Q: The target is an ArsR family transcriptional regulator from Aeromicrobium.

Target sequence: MELDDAILHALADGGREPQLVAEAVGAPLDDVRARLSILEAAGAVVSVELPSQPPRQQYRLTASAD

Starting antibody Fv, with heavy (HC) and light (LC) chains each numbered sequentially: VH: QVQLKQSGAELVRPGASVKLSCKASGYTFTFRISNWLKKRPGQGLEWIARIFVNYGLAYYNENFKDKATLTAEKSSSNVYMQLSSLTSEDSAVYFCARRLRDEEDDEPSEYLVWGTGTTVTVSS VL: DIVMTQSQKFMSTSGGDRVSITCKTSQNVHNNLAWFQQKPGQSPKLLIYSASTRATGVSDRFTGSGSGTEFIFTISYAQSEDLADYFCHQSFRVLKTFGAGTKLELK

The two are predicted to dock like this:
Amino acid sequence: MELDDAILHALADGGREPQLVAEAVGAPLDDVRARLSILEAAGAVVSVELPSQPPRQQYRLTASAD
Amino acid sequence: QVQLKQSGAELVRPGASVKLSCKASGYTFTFRISNWLKKRPGQGLEWIARIFVNYGLAYYNENFKDKATLTAEKSSSNVYMQLSSLTSEDSAVYFCARRLRDEEDDEPSEYLVWGTGTTVTVSS
Amino acid sequence: DIVMTQSQKFMSTSGGDRVSITCKTSQNVHNNLAWFQQKPGQSPKLLIYSASTRATGVSDRFTGSGSGTEFIFTISYAQSEDLADYFCHQSFRVLKTFGAGTKLELK
């Protein structure tokens, strides 16, 4: 299965930080970060900053598929 | 009130194929993600696959990759699962379960609306 | 695959007693662990999600605890309506897996 498809399905289970996405799909973190950036530019995912110290970024599926 | 209506019971011969359906009805909630699961007596639930209804993008359990095919008809809120090359191991109750998409993206994936199940019996 | 192991296949209750069911996972699922109840002829019902959070409308007699690879589900005072199959479910991986279940029976 293509890495982008795996990432989308991993995020279907809820928003996740990039490290957890990589763990969930079994892929290198750098590869997952690169694909998340591309998927965000394409509008398939969005990043959200979580309130924490230090701030953490979480990716989520976009709501646009309505 | 949202309901998932599954197609009726199937009695089929070994080697045949069957196409099961799952239709959402009720209010205008959008069902973005639809799961299919298998339950045999005395055994745990098995997750077969799920599909993004709007994209048609499916992910399959490897054990079902050559057995099940998911399709979605987003205009009618129908999701289908075709089971091929049926054997007695395929006799089971098959559930569809869909995640409701609401305003909150952090809703747990386990909050599903479950269909009533479709019994498939493969006779020898 | 993440293997979900429930060591007890059956448990008995006389009513009013405390019942605890353990679920072990073959890999870290973080807190992505849920507990379901299923009665004969019915669809599964979510009781606990995120390891310890009770689903809406679920009795406070049901509790969950644990993280990572070992989880416990507890019924504080078992009642006749609690006679059912109980199984754990991990949602961390895209490939979803379930425990084989524990059947709670009347003694």

A: All structures and effects here are computed predictions for the binding interface, not measurements.

Q: What does LC N32→Y do in CDR-L1?

A: It is expected to help. Asparagine has no stable contact, whereas tyrosine rests against target R16, probably because its ring offers a broad surface to the long arginine side chain. This design becomes the current lead.

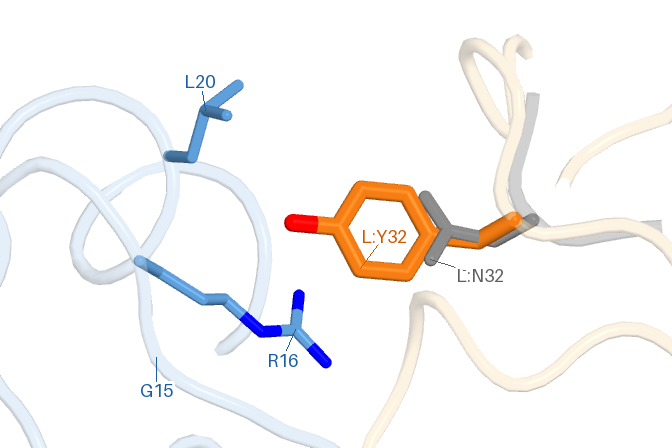
LC N32→Y near target G15, R16 and L20, with the old side chain gray, the new one orange and the target blue. Dashes in these pictures mark polar contacts in a single prediction; the description keeps to bonds found in a majority of the models.

Q: How about HC F52→L in CDR-H2, with E103→P and D105→S in CDR-H3?

A: Together they are predicted to be advantageous, and all carry forward. HC L52 still covers target L8, H9 and A12 but gives up L61, which HC P103 and Y55 now meet. HC S105 gains a backbone hydrogen bond with target G15, and HC Y55 bonds to target A44's backbone. No single mutation can take the credit.

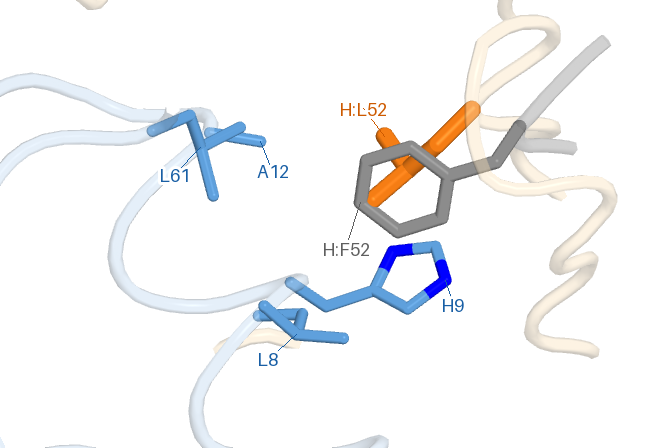
HC F52→L beside target L8, H9, A12 and L61.

Q: And HC S105→M with LC Y32→Q and, in CDR-L3, R93→K?

A: Little change is expected, so the current lead stays. HC M105 loses the bond to target G15, and LC Q32 only grazes target R16. LC K93 adds a hydrogen bond to target E23's backbone, possibly offsetting those losses.

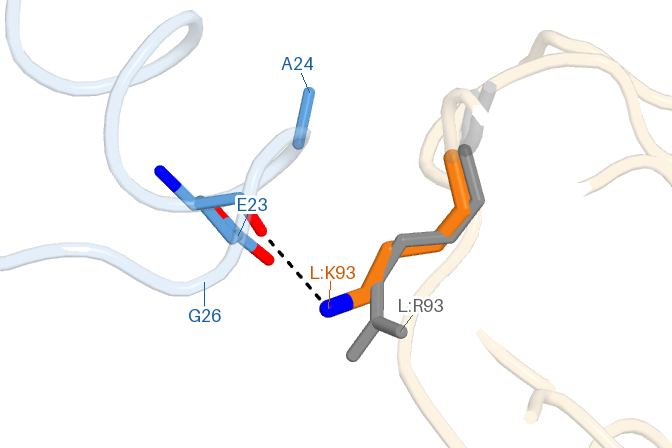
LC R93→K near target E23, A24 and G26.

Q: What about HC L57→Y in CDR-H2, HC D106→N in CDR-H3 and LC S91→L in CDR-L3?

A: They are predicted to be tolerated, without displacing the current lead. HC Y57 and LC L91 preserve backbone bonds to target H9 and R16, which need no particular side chain. HC 106 remains peripheral. The antibody shifts, gaining contact with target D66 while loosening around L8, A12 and A44.

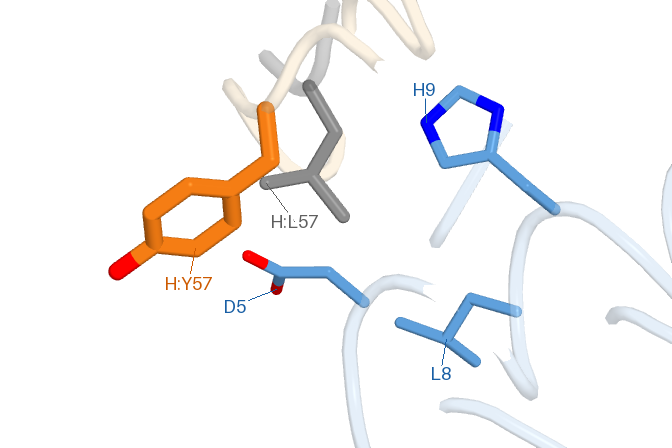
HC L57→Y beside target D5, L8 and H9.

Q: What happens with HC F31→I in CDR-H1?

A: The prediction is neutral, and it is not kept. Isoleucine stays against target L61 and reaches A63, while HC P103 leaves L61. Either hydrophobic side chain seems to serve.

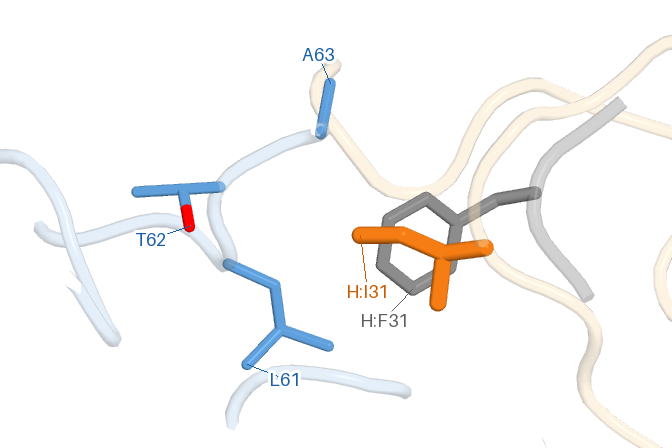
HC F31→I near target L61, T62 and A63.

Q: And HC S105→Q alone?

A: It is expected to make no real difference, leaving the current lead in place. The backbone bond to target G15 disappears, which suggests that it contributes little.

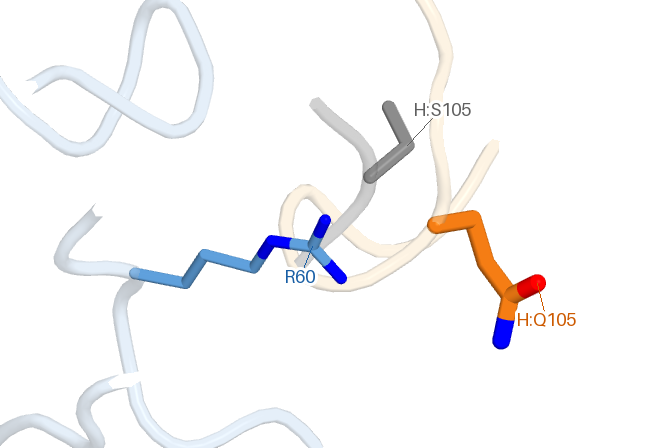
HC S105→Q near target R60.

Q: How do HC R50→Q in CDR-H2, HC E104→D in CDR-H3 and LC F92→T in CDR-L3 fare?

A: This set is predicted to be tolerated but is not adopted. HC Q50 cannot form arginine's salt bridge to target D13, but HC R99 picks one up, perhaps compensating. The shorter HC D104 loses its hydrogen bonds to target R60 and A63. LC T92 keeps the backbone bond to target R16 but leaves L20 and A24.

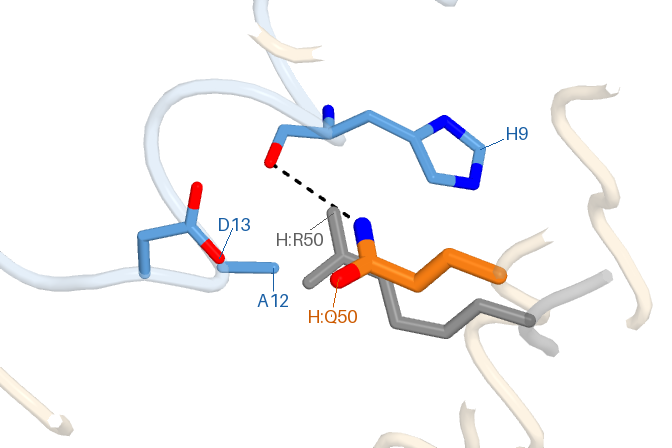
HC R50→Q beside target H9, A12 and D13.

Q: What does HC P108→T do in CDR-H3?

A: No appreciable effect is predicted, so proline stays. Both residues merely brush target D13.

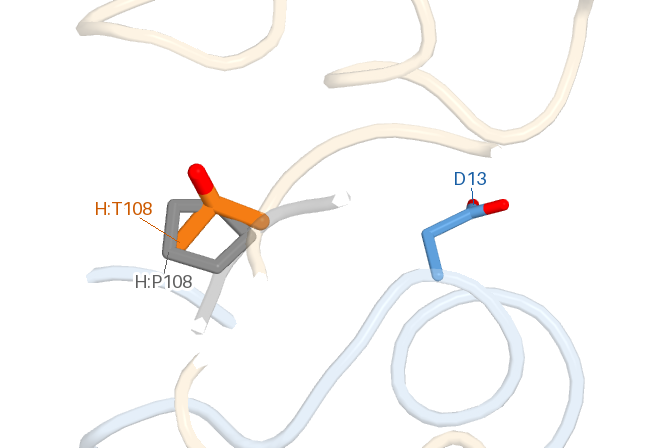
HC P108→T near target D13.

Q: What about HC S105→D, D106→E and E110→Q, all in CDR-H3?

A: They are expected neither to help nor to hurt, and the current lead holds. HC Q110 removes a negative charge near target D13, but the bond to target G15 goes, and HC D105 and E106 only skim target R60.

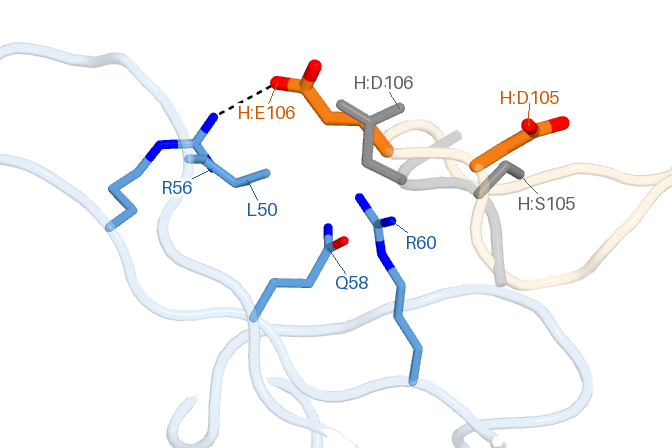
HC D106→E and S105→D near target L50, R56, Q58 and R60.

Q: And HC F31→K, with N54→Q and Y59→R in CDR-H2?

A: The combination is predicted to be damaging and is dropped. HC K31 loses target L61, while HC Q54 reaches target S64 and HC R59 lies against target A6 and H9. Replacing a hydrophobic contact with a charged side chain at HC 31 is a plausible cause, though it is not isolated.

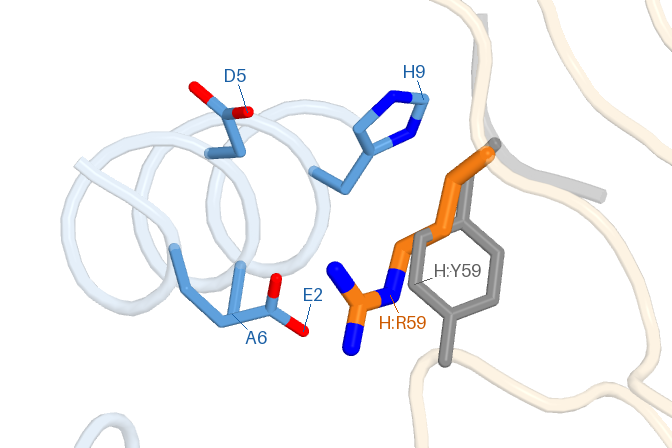
HC Y59→R near target E2, D5, A6 and H9.

Q: How about HC D106→E with LC F92→L and R93→K?

A: This round is expected to help, and it becomes the current lead. HC E106, longer than aspartate, forms a salt bridge with target R60. LC L92 sheds its packing on target L20, E23 and A24 but keeps the backbone bond to R16. LC K93 and V94 now bond to the backbone of target E23 and A24, respectively. Both HC E106 and LC K93 appeared in neutral rounds, so the benefit may depend on the combination.

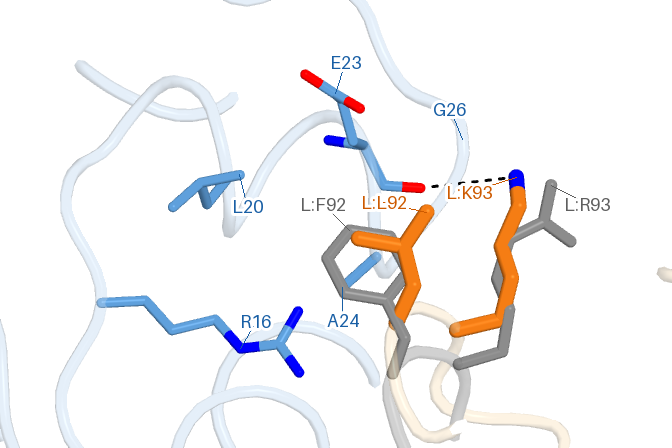
LC F92→L and R93→K beside target R16, L20, E23, A24 and G26.

Q: What comes of HC N54→G and A58→P in CDR-H2, plus LC K96→R in CDR-L3?

A: They are predicted to be tolerated, with no gain, and are not kept. HC G54 largely loses target D66, HC 58 stays marginal, and LC R96 preserves the salt bridge to target D13. The bridge from HC E106 to target R60 vanishes, so it may not be essential.

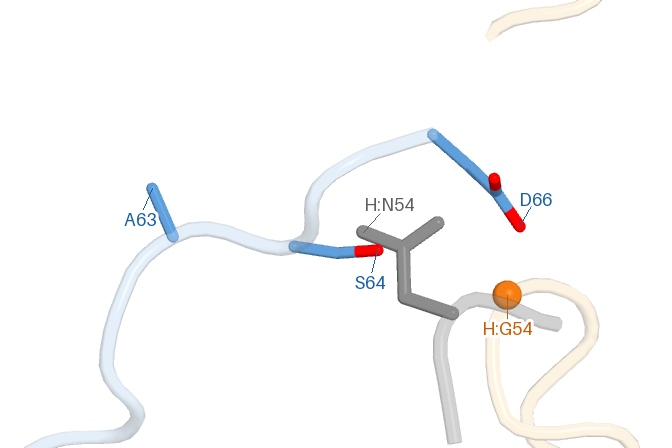
HC N54→G near target A63, S64 and D66.

Q: And HC L52→G and A58→P with LC Y32→T?

A: These are expected to hurt badly and are discarded. Without a side chain, HC G52 gives up the packing on target L8, H9 and A12, and neighbouring HC L57 loosens too. LC T32 reaches neither target R16 nor L20. Since HC P58 was tolerated in the previous set, the lost bulk at the other positions is the likelier cause.

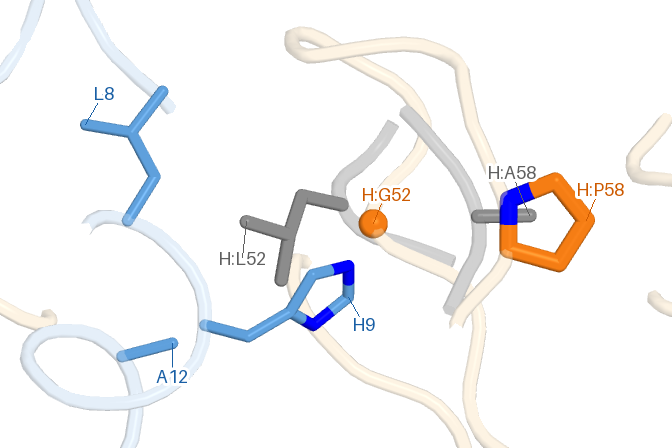
HC L52→G and A58→P near target L8, H9 and A12.

Q: What about HC R50→N, with R99→Y and E106→Q in CDR-H3?

A: The predicted effect is damaging, so the current lead stands. HC N50 still bonds to target H9 but loses the salt bridge to D13. HC Y99 trades a bond to target A12's backbone for packing on D13, HC Q106 leaves target R60, and the antibody shifts. Unlike in the HC R50→Q round, no arginine remains at HC 99 to pair with target D13, which may explain the difference.

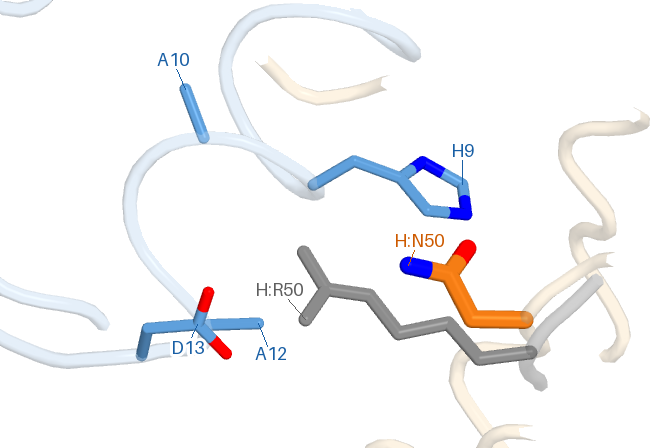
HC R50→N beside target H9, A10, A12 and D13.

Q: And LC K96→R by itself?

A: It is predicted to be tolerated but no better, so lysine stays. Either positive side chain forms the salt bridge with target D13.

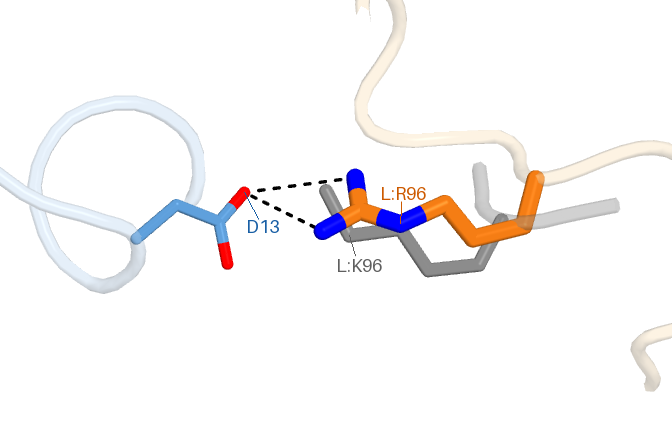
LC K96→R beside target D13.

Q: Which design comes out best?

A: The one carrying HC F52→L, E103→P, D105→S and D106→E with LC N32→Y, F92→L and R93→K. It is predicted to be far better than the start, with a confidently modelled interface.

Its sequence: VH: QVQLKQSGAELVRPGASVKLSCKASGYTFTFRISNWLKKRPGQGLEWIARILVNYGLAYYNENFKDKATLTAEKSSSNVYMQLSSLTSEDSAVYFCARRLRDPESEEPSEYLVWGTGTTVTVSS VL: DIVMTQSQKFMSTSGGDRVSITCKTSQNVHNYLAWFQQKPGQSPKLLIYSASTRATGVSDRFTGSGSGTEFIFTISYAQSEDLADYFCHQSLKVLKTFGAGTKLELK

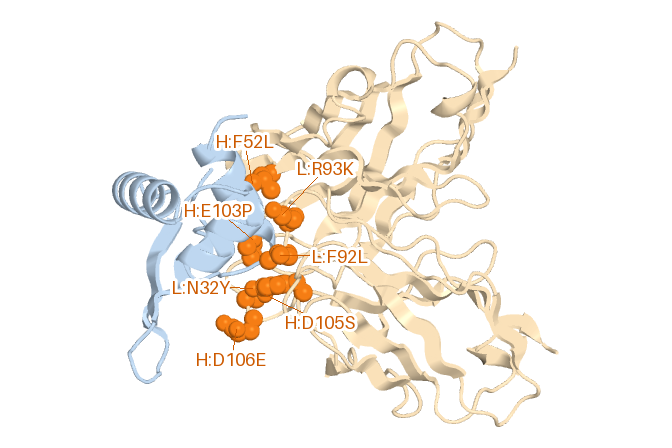
The final complex, with the target pale blue, the antibody pale orange and the changed side chains as orange spheres.

Q: What does this target want from a binder?

A: The predictions favor hydrophobic cover for the target's helical L8, H9 and A12 and its strand residue L61, supplied by HC L52, Y55, L57 and P103. Target D13 suits positive partners: HC R50, with R99 nearby, and lysine or arginine at LC 96. Tyrosine at LC 32, against target R16 and L20, is the only improvement traced to a single mutation.

CDR-L3 holds target R16, E23 and A24 largely through hydrogen bonds involving the backbone, and the favored combination pairs LC L92 and K93 with HC E106 facing target R60. HC 105 and 108 appear permissive.

Judging from combined mutations, the predictions argue against stripping bulk from HC 52 and LC 32 together, removing both arginines at HC 50 and 99, and, more tentatively, putting lysine at HC 31.